# Reading a nanobody interface, mutation by mutation

The target is a helix-turn-helix type 11 domain-containing protein from candidate division MSBL1, possibly just one domain of it. The binder is a 117-residue nanobody.

Target sequence: MKKRQILNALKNADKPLTIKELSEETDISISSLRMDLYRLQEEGEVESREEQGDLRWKIKVSTSIEEKYEKMSKNIHRD

Starting design: QVQLQESGGGLVQPGGSLRLSCAASGFTSDIEFMRWYRQAPGEEREFVAFIAWNGGYKNYADSVKGRFTISRDNGKNTLYLQMNSLKPEDTAVYFCVARDLYGNDSWGQGTQVTVSS

Backbone model:
């Protein structure tokens, strides 16, 4: 439940969000959000980086699309 | 509410290595990220390295990339800075800084690093 709420807030944002901004947007406590964000990062759904002096979160651009294209390219030639 | 204690500084020859430690205590569960800064005599404090507390992001000043590595013990509240290929211009007092989830900064006292022949 909270995962979808967090991901939707990050998708709808114009820019990467701090944990405070995400807490305000979702009404999820900062302590709960930190645990959820760490789990989502481990799962490859979100990533963080330093921007403007703070840690900010955004949806991770999936590399699995690149892996799919590489596999398709190789499979075409092997058979 | 977080207290920080640096250690590991000293005198070293150019090309040498040092490993700085920063022990955190107090409300360490609230730490969001940590940084290393340095300050040479008569100069402004300079950013050196950044680490997200969960380890998911690290960054470095251009002047130290490839030579310095920021890290953290898994399950421990200790931050490290491994400094390799040291140069005289790396001479400074090095500080660790913790930012908590609520925007508060806590600073250590600093540890002196001197790189000289």
């Amino acid at each position: 439940m909270k995962k979808r709420q967090i991901l939707n807030a990050l998708k709808n944002a114009d820019k990467p969000l701090t944990i405070k901004e995400l807490s305000e947007e979702t009404d999820i406590s900062i302590s709960s959000l930190r645990m959820d964000l760490y789990r989502l990062q481990e799962e490859g759904e979100v990533e963080s980086r330093e921007e403007q002096g703070d840690l900010r979160w955004k949806i991770k651009v999936s590399t699995s699309i690149e892996e799919k294209y590489e596999k398709m390219s190789k499979n075409i030639h092997r058979d | 509410q977080v207290q920080l204690q640096e250690s590991g500084g000293g005198l070293v020859q150019p090309g040498g290595s040092l490993r700085l430690s920063c022990a955190a205590s107090g409300f360490t569960s609230d730490i969001e990220f940590m940084r290393w800064y340095r300050q040479a005599p008569g100069e402004e404090r300079e950013f050196v390295a950044f680490i997200a507390w969960n380890g998911g992001y690290k960054n470095y000043a251009d002047s130290v990339k490839g030579r310095f590595t920021i890290s953290r013990d898994n399950g421990k509240n200790t931050l490290y800075l491994q400094m390799n290929s040291l140069k005289p211009e790396d001479t400074a007092v090095y500080f660790c800084v913790a930012r908590d989830l609520y925007g508060n900064d806590s600073w250590g006292q600093g540890t002196q690093v001197t790189v000289s022949s």

Numbering runs sequentially along each chain and follows no antibody scheme. All structures here are predicted, and each binding outcome is computed from the modelled interface, not measured.

The starting design uses all three binding loops. In CDR1, Glu32 and Phe33 rest against Leu55 on a target strand. CDR2 lies along the target's Ser48 to Glu50 and reaches its helical Tyr38. In CDR3, Arg99 pairs with target Asp54, while Leu101 meets target Ile19, Ile30 and Arg34.

Each candidate is built on, and compared with, the baseline, meaning the best design so far.

## 1. F33G

With F33G, predicted binding is much weaker. The binder's Phe33 lies against target Asp54 and Leu55, and with glycine there is no reliable model of the complex. Glycine both removes the ring and loosens the backbone, and either change could matter.

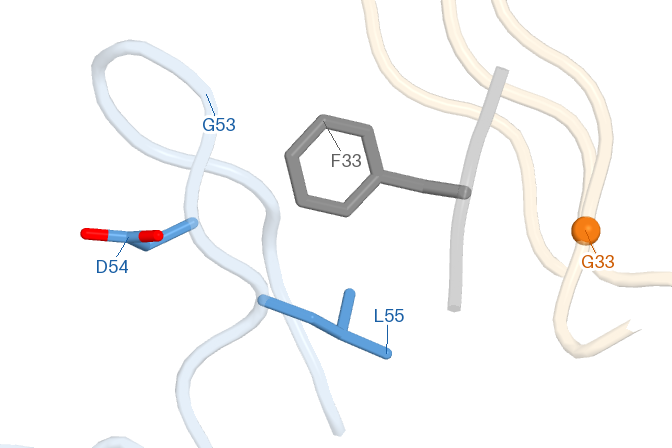
F33G beside target Gly53, Asp54 and Leu55, with the old side chain gray, the new one orange and target residues blue. Throughout, dashed lines are the polar contacts of just the one model drawn; the text goes by what most predictions agree on, which may be fewer bonds.

## 2. E32P

The CDR1 mutation E32P is computed to be highly unfavorable. Glu32 leans on target Leu55, whereas the proline variant has no dependable placement. Proline restricts the backbone and lacks an amide hydrogen, so it may distort the loop that also carries Phe33.

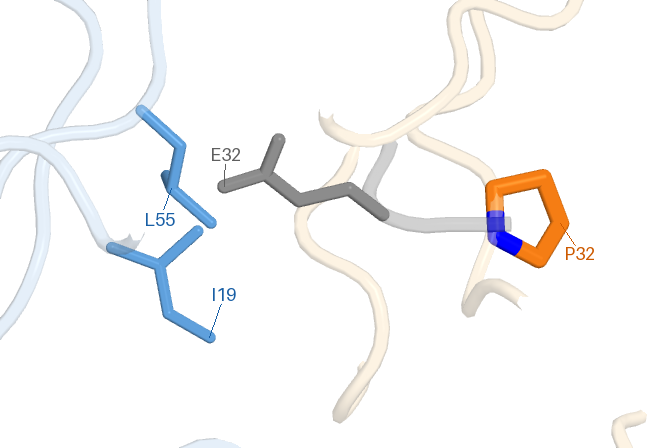
E32P laid onto the earlier design's pose, near target Ile19 and Leu55.

## 3. G103W

Predicted affinity decreases sharply with G103W in CDR3. Gly103 only grazes target Lys20, yet tryptophan leaves the binding mode uncertain. There may be no room for the ring, or the loop may need a backbone shape that glycine adopts easily.

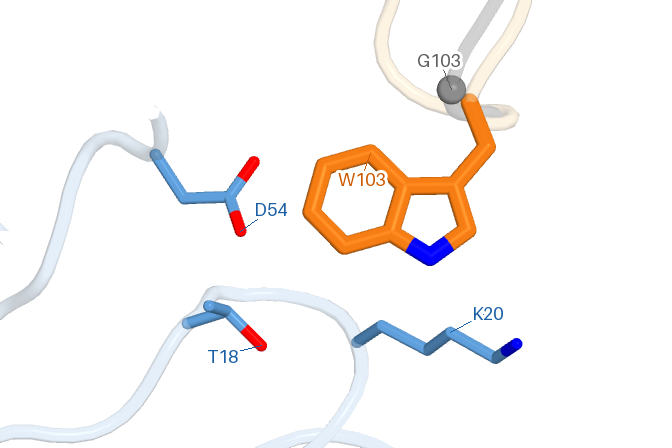
G103W near target Thr18, Lys20 and Asp54.

## 4. F33K+G103W

F33K+G103W is predicted to impair binding severely. Lysine might in principle pair with target Asp54, which Phe33 touches, but no credible complex emerges. Since G103W has this effect alone, we learn only that Lys33 does not rescue it.

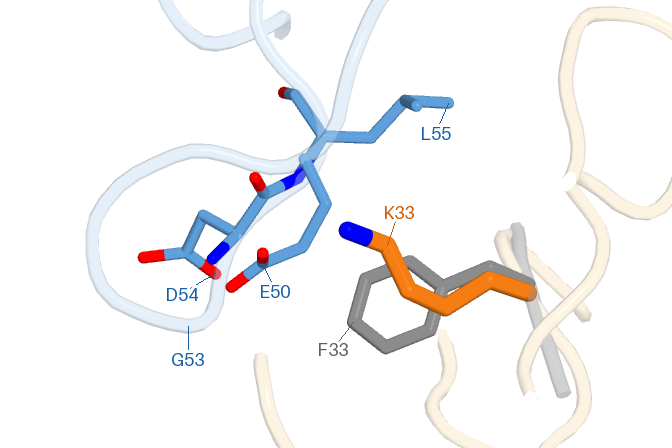
F33K laid onto the earlier design's pose, near target Glu50, Gly53, Asp54 and Leu55.

## 5. N54M+G55Y

For N54M+G55Y in CDR2, predicted binding is stronger. Asn54 touches only target Tyr38, while the longer, nonpolar Met54 also reaches Arg34 and Met35. Gly55 has no lasting contact, but Tyr55 nestles against target Leu37, Tyr38, Leu55 and Trp57. Its hydroxyl hydrogen-bonds to the backbone of target Arg34, and its own backbone bonds to Gln41.

The binder's Arg35 loses a hydrogen bond to target Gly53 in this model. Covering a largely hydrophobic patch between helix and strand probably outweighs that, although the credit cannot be divided between the mutations. Both enter the baseline.

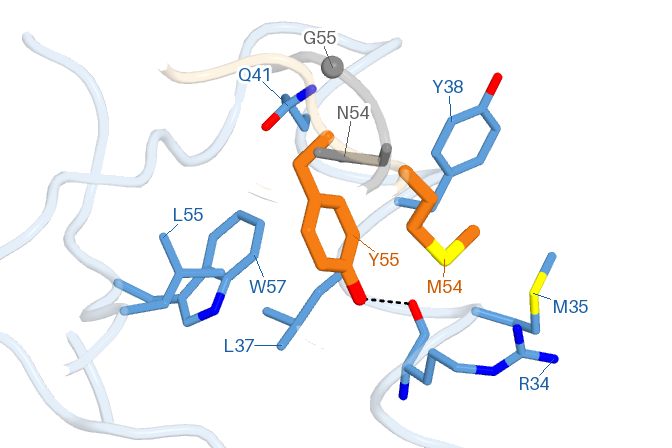
N54M and G55Y among target Arg34, Met35, Leu37, Tyr38, Gln41, Leu55 and Trp57.

## 6. N59R+Y102H

Predicted affinity decreases with N59R+Y102H. Asn59 hardly reaches target Glu50, and arginine makes a salt bridge to it. Meanwhile, Tyr102 rests on target Ile30, but histidine finds no stable contact. The binder's Leu101 picks up target Ile19. A salt bridge must pay for displacing water and may not offset lost packing, though neither mutation is tested alone.

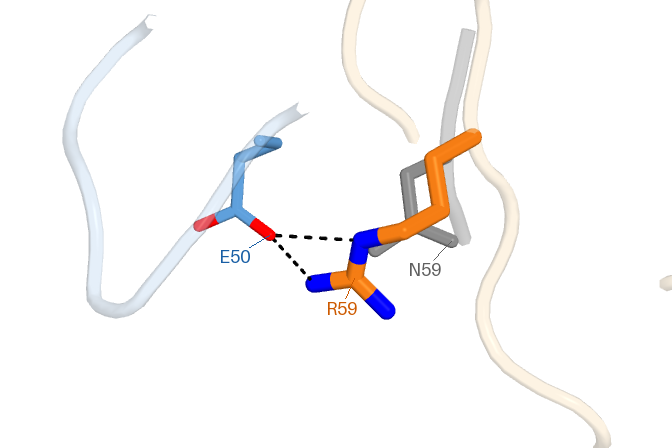
N59R beside target Glu50.

## 7. Y55F

Y55F is computed to be unfavorable. Phenylalanine keeps the packing against target Leu37, Tyr38, Leu55 and Trp57, as well as the backbone bond to Gln41. Without a hydroxyl, however, it cannot hydrogen-bond to the backbone of target Arg34. That bond therefore appears to add something beyond the ring's packing.

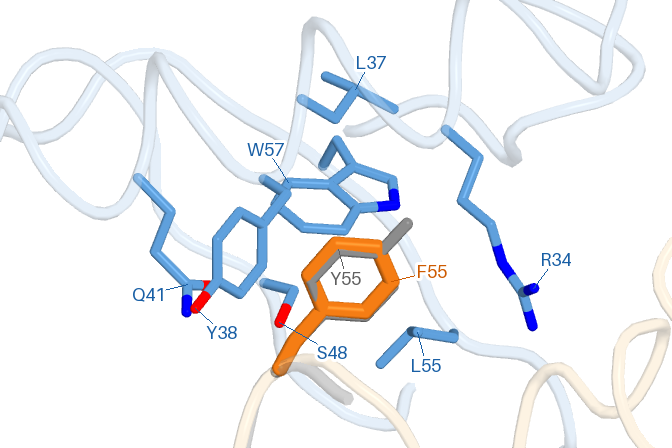
Y55F among target Arg34, Leu37, Tyr38, Gln41, Leu55 and Trp57.

## 8. R99N

R99N is predicted to impair binding greatly. Arg99 in CDR3 forms a salt bridge with target Asp54, and the shorter, neutral asparagine yields no trustworthy complex. This charge pair likely helps position the nanobody on the strand.

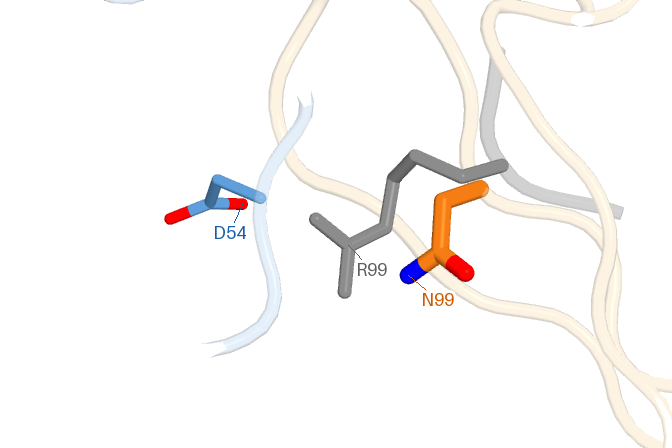
R99N beside target Asp54.

## 9. L101F

With L101F, predicted affinity increases. In the baseline, Leu101 touches target Ile30 and Arg34, and phenylalanine extends this to Ile19. The binder's Asp30 also gains a salt bridge with target Arg34, while Met54 loses touch with that arginine. The broader ring plausibly covers the two isoleucines better. Phe101 joins Met54 and Tyr55 in the baseline.

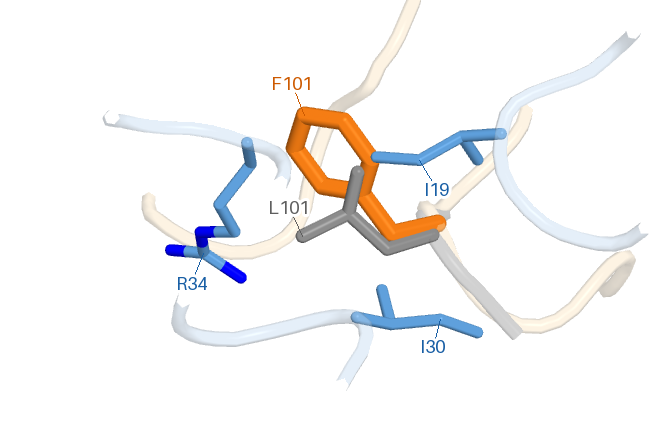
L101F against target Ile19, Ile30 and Arg34.

## 10. Y57N+F101L

Y57N+F101L makes predicted binding much weaker. The binder's Tyr57 lies along target Ser48, Arg49 and Glu50 and hydrogen-bonds to the Glu50 backbone. Asparagine bonds to target Gln41 and Ser48 instead, but packs only against Ser48.

Leu101 gives up target Ile19, and the binder also loses the Asp30 salt bridge and some packing by Tyr55 and Tyr102. Undoing L101F presumably explains part of the drop, and the new hydrogen bonds seem a poor substitute for the tyrosine ring.

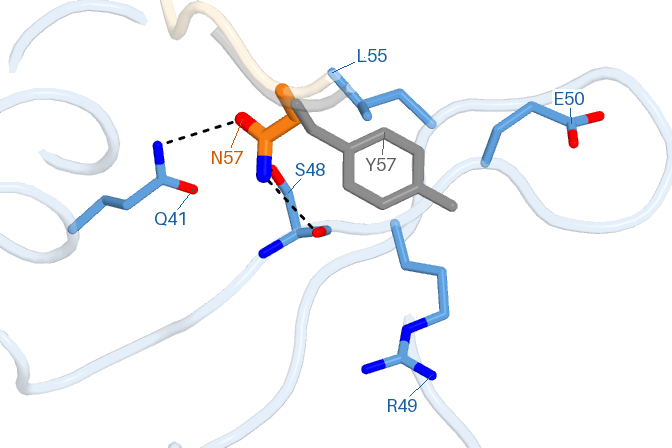
Y57N near target Gln41, Ser48, Arg49, Glu50 and Leu55.

## 11. R35L+Y102F

The pair R35L+Y102F is computed to be strongly unfavorable. In this baseline, Arg35 again hydrogen-bonds to the backbone of target Gly53, and Tyr102 contacts target Ile30. Leucine cannot make that bond, while phenylalanine keeps a ring but drops the hydroxyl. With no convincing model of the complex, we cannot assign the loss to either.

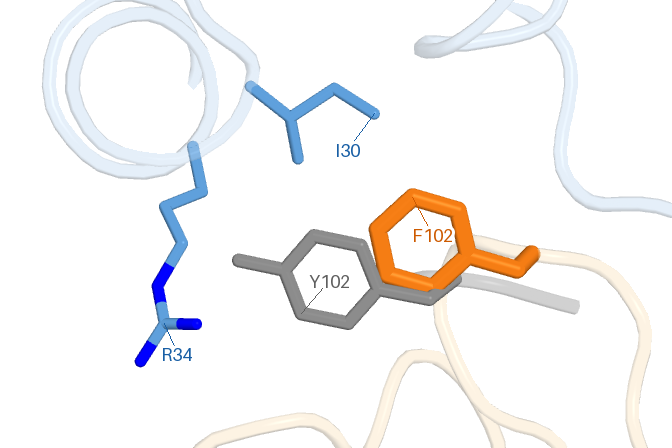
Y102F laid onto the earlier design's pose, near target Ile30 and Arg34.

## 12. S29T+F101L

Predicted binding is weaker with S29T+F101L. Thr29 preserves the hydrogen bond from the binder's backbone to target Arg34, as suits a bond that needs no particular side chain. Leu101 again misses target Ile19, and the Asp30 salt bridge disappears. This mirrors candidate 9, so the return to leucine is the likelier cause.

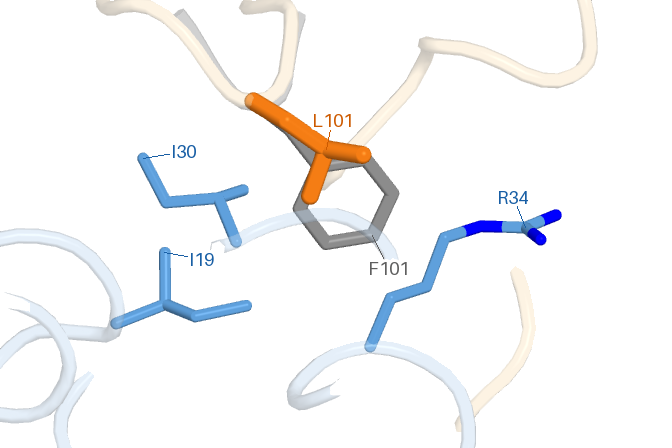
F101L beside target Ile19, Ile30 and Arg34.

## 13. F33Y+F101D

F33Y+F101D brings a large decrease in predicted affinity, and the nanobody's placement becomes uncertain. Position 33 adds a hydroxyl to the ring beside target Asp54 and Leu55. Position 101 trades a ring for a charge next to target Ile19 and Ile30. Either could disturb nonpolar packing, and this candidate cannot separate them.

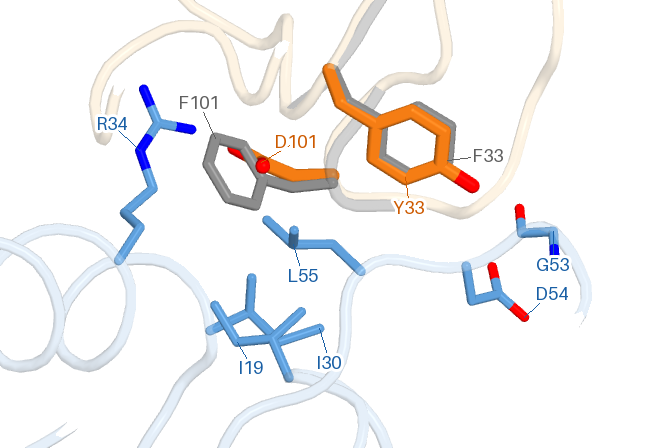
F33Y and F101D laid onto the earlier design's pose, near target Ile19, Ile30, Arg34, Gly53, Asp54 and Leu55.

## 14. F33W

F33W leaves predicted binding about the same. Tryptophan exchanges the packing on target Asp54 and Leu55 for a hydrogen bond to Asp54, while the binder's Glu32 comes close to that like-charged aspartate. Gains and costs may cancel. The baseline keeps Phe33.

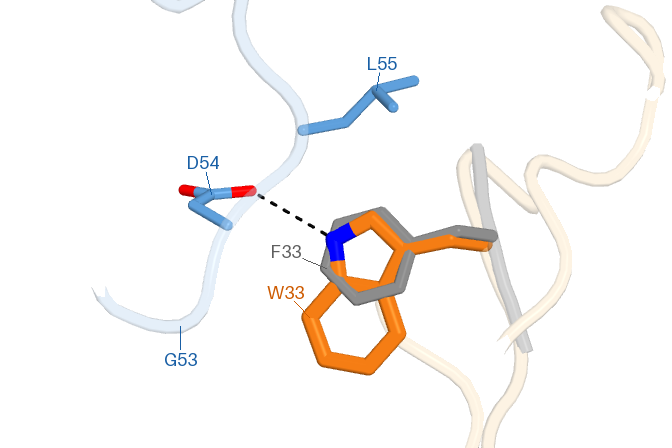
F33W beside target Gly53, Asp54 and Leu55.

## 15. E32I+F50R

E32I+F50R is predicted to impair binding severely. The binder's Glu32 and Phe50 both touch target Leu55, and Phe50 also lies against target Glu50. Arginine could complement that glutamate, yet no reliable arrangement is found. A charge beside Leu55 may be costly, as may a branched side chain at position 32.

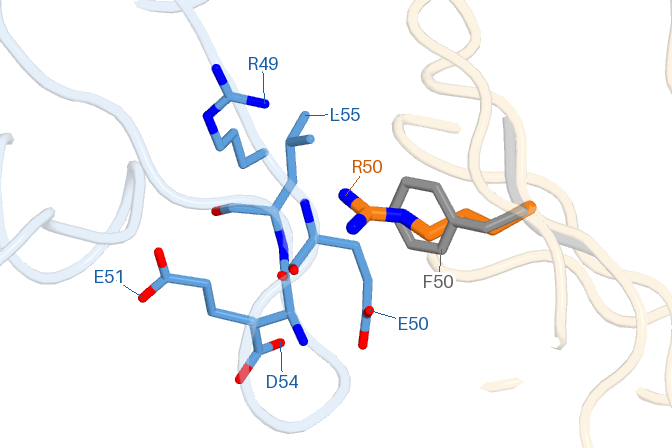
F50R laid onto the earlier design's pose, near target Arg49, Glu50, Glu51, Asp54 and Leu55.

## 16. Y55G+F101D

With Y55G+F101D, predicted affinity decreases steeply. Gly55 merely brushes target Tyr38 and Gln41, abandoning the patch that tyrosine covers. Asp101 forms a salt bridge with target Arg34 but loses Ile19, and the binder's Asp30 loses its own bridge to Arg34. One charge pair thus replaces another, while the removal of both rings probably drives the decline.

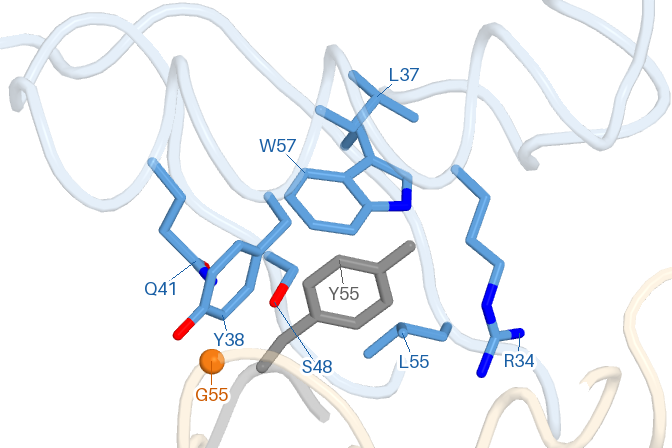
Y55G near target Arg34, Leu37, Tyr38, Gln41, Leu55 and Trp57.

## 17. F50M+Y57Q

F50M+Y57Q is computed to be very unfavorable. Met50 retains target Glu50 but no longer reaches Leu55. Gln57 touches only target Ser48, losing the contacts with Arg49 and Glu50, including the hydrogen bond. New contacts between the binder's Asn59 and target Glu50 do not compensate. Flexible chains seem to cover these strands less well than the two rings together.

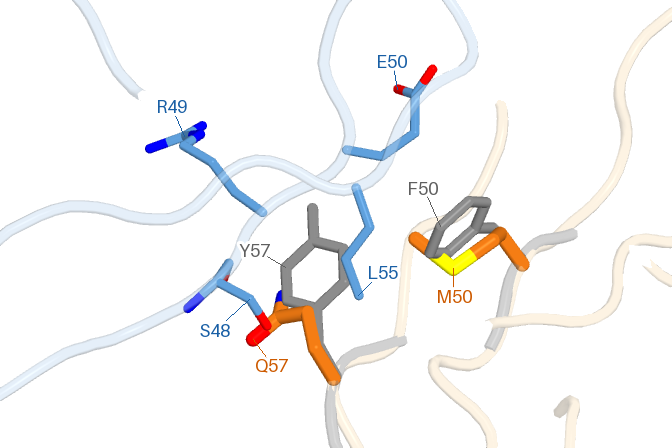
F50M and Y57Q along target Ser48, Arg49, Glu50 and Leu55.

## 18. F33Y

Predicted binding is far weaker with F33Y alone. The nanobody shifts, so that Tyr33 meets target Met72 and Ile76 instead of Asp54 and Leu55, and Arg99 loses its salt bridge. This mutation could by itself account for candidate 13. The hydroxyl may fit poorly at the original site, but the contacts do not explain why the larger tryptophan is tolerated.

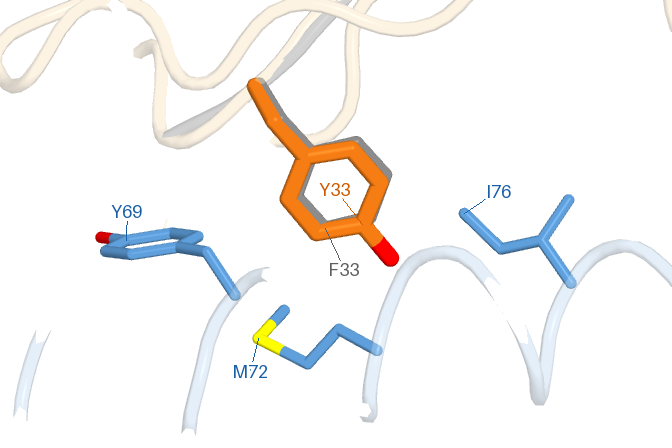
F33Y with the old binder laid onto the new pose, near target Tyr69, Met72 and Ile76.

## The final design and what the target wants

The best design is candidate 9, which carries N54M+G55Y+L101F. Its predicted binding is much stronger than that of the starting design, and its interface is modelled with confidence.

Final design: QVQLQESGGGLVQPGGSLRLSCAASGFTSDIEFMRWYRQAPGEEREFVAFIAWMYGYKNYADSVKGRFTISRDNGKNTLYLQMNSLKPEDTAVYFCVARDFYGNDSWGQGTQVTVSS

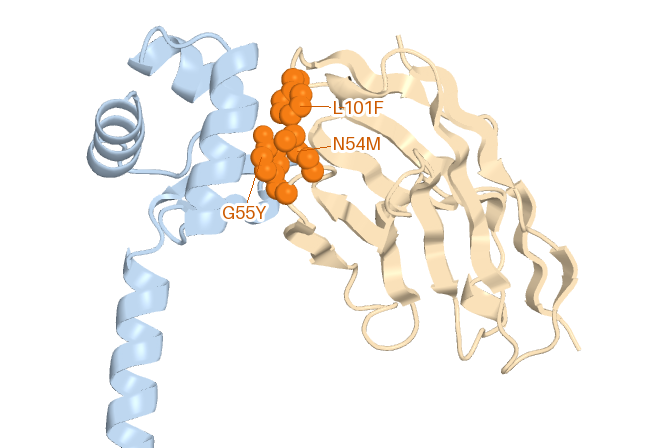
The final complex, with the target pale blue, the binder pale orange and the side chains that differ from the start as orange spheres.

On the helical side of the site, the predictions favor large side chains that cover nonpolar surface. Binder position 55 prefers tyrosine, whose ring sits between helix and strand and whose hydroxyl reaches the backbone of target Arg34. Met54 accompanies it against target Met35 and Tyr38. Position 101 prefers phenylalanine to leucine over target Ile19 and Ile30.

On the strands, the predictions favor keeping Arg99 opposite target Asp54 and phenylalanine at binder position 33, where tryptophan is about equal. The binder's Phe50, Tyr57, Arg35 and Tyr102 also seem worth keeping, although they are changed only in combinations.

The models argue against glycine or tyrosine at binder position 33, proline at 32 and tryptophan at 103. They also discourage giving up aromatic packing for a new salt bridge or hydrogen bond, since no such trade here improves predicted binding.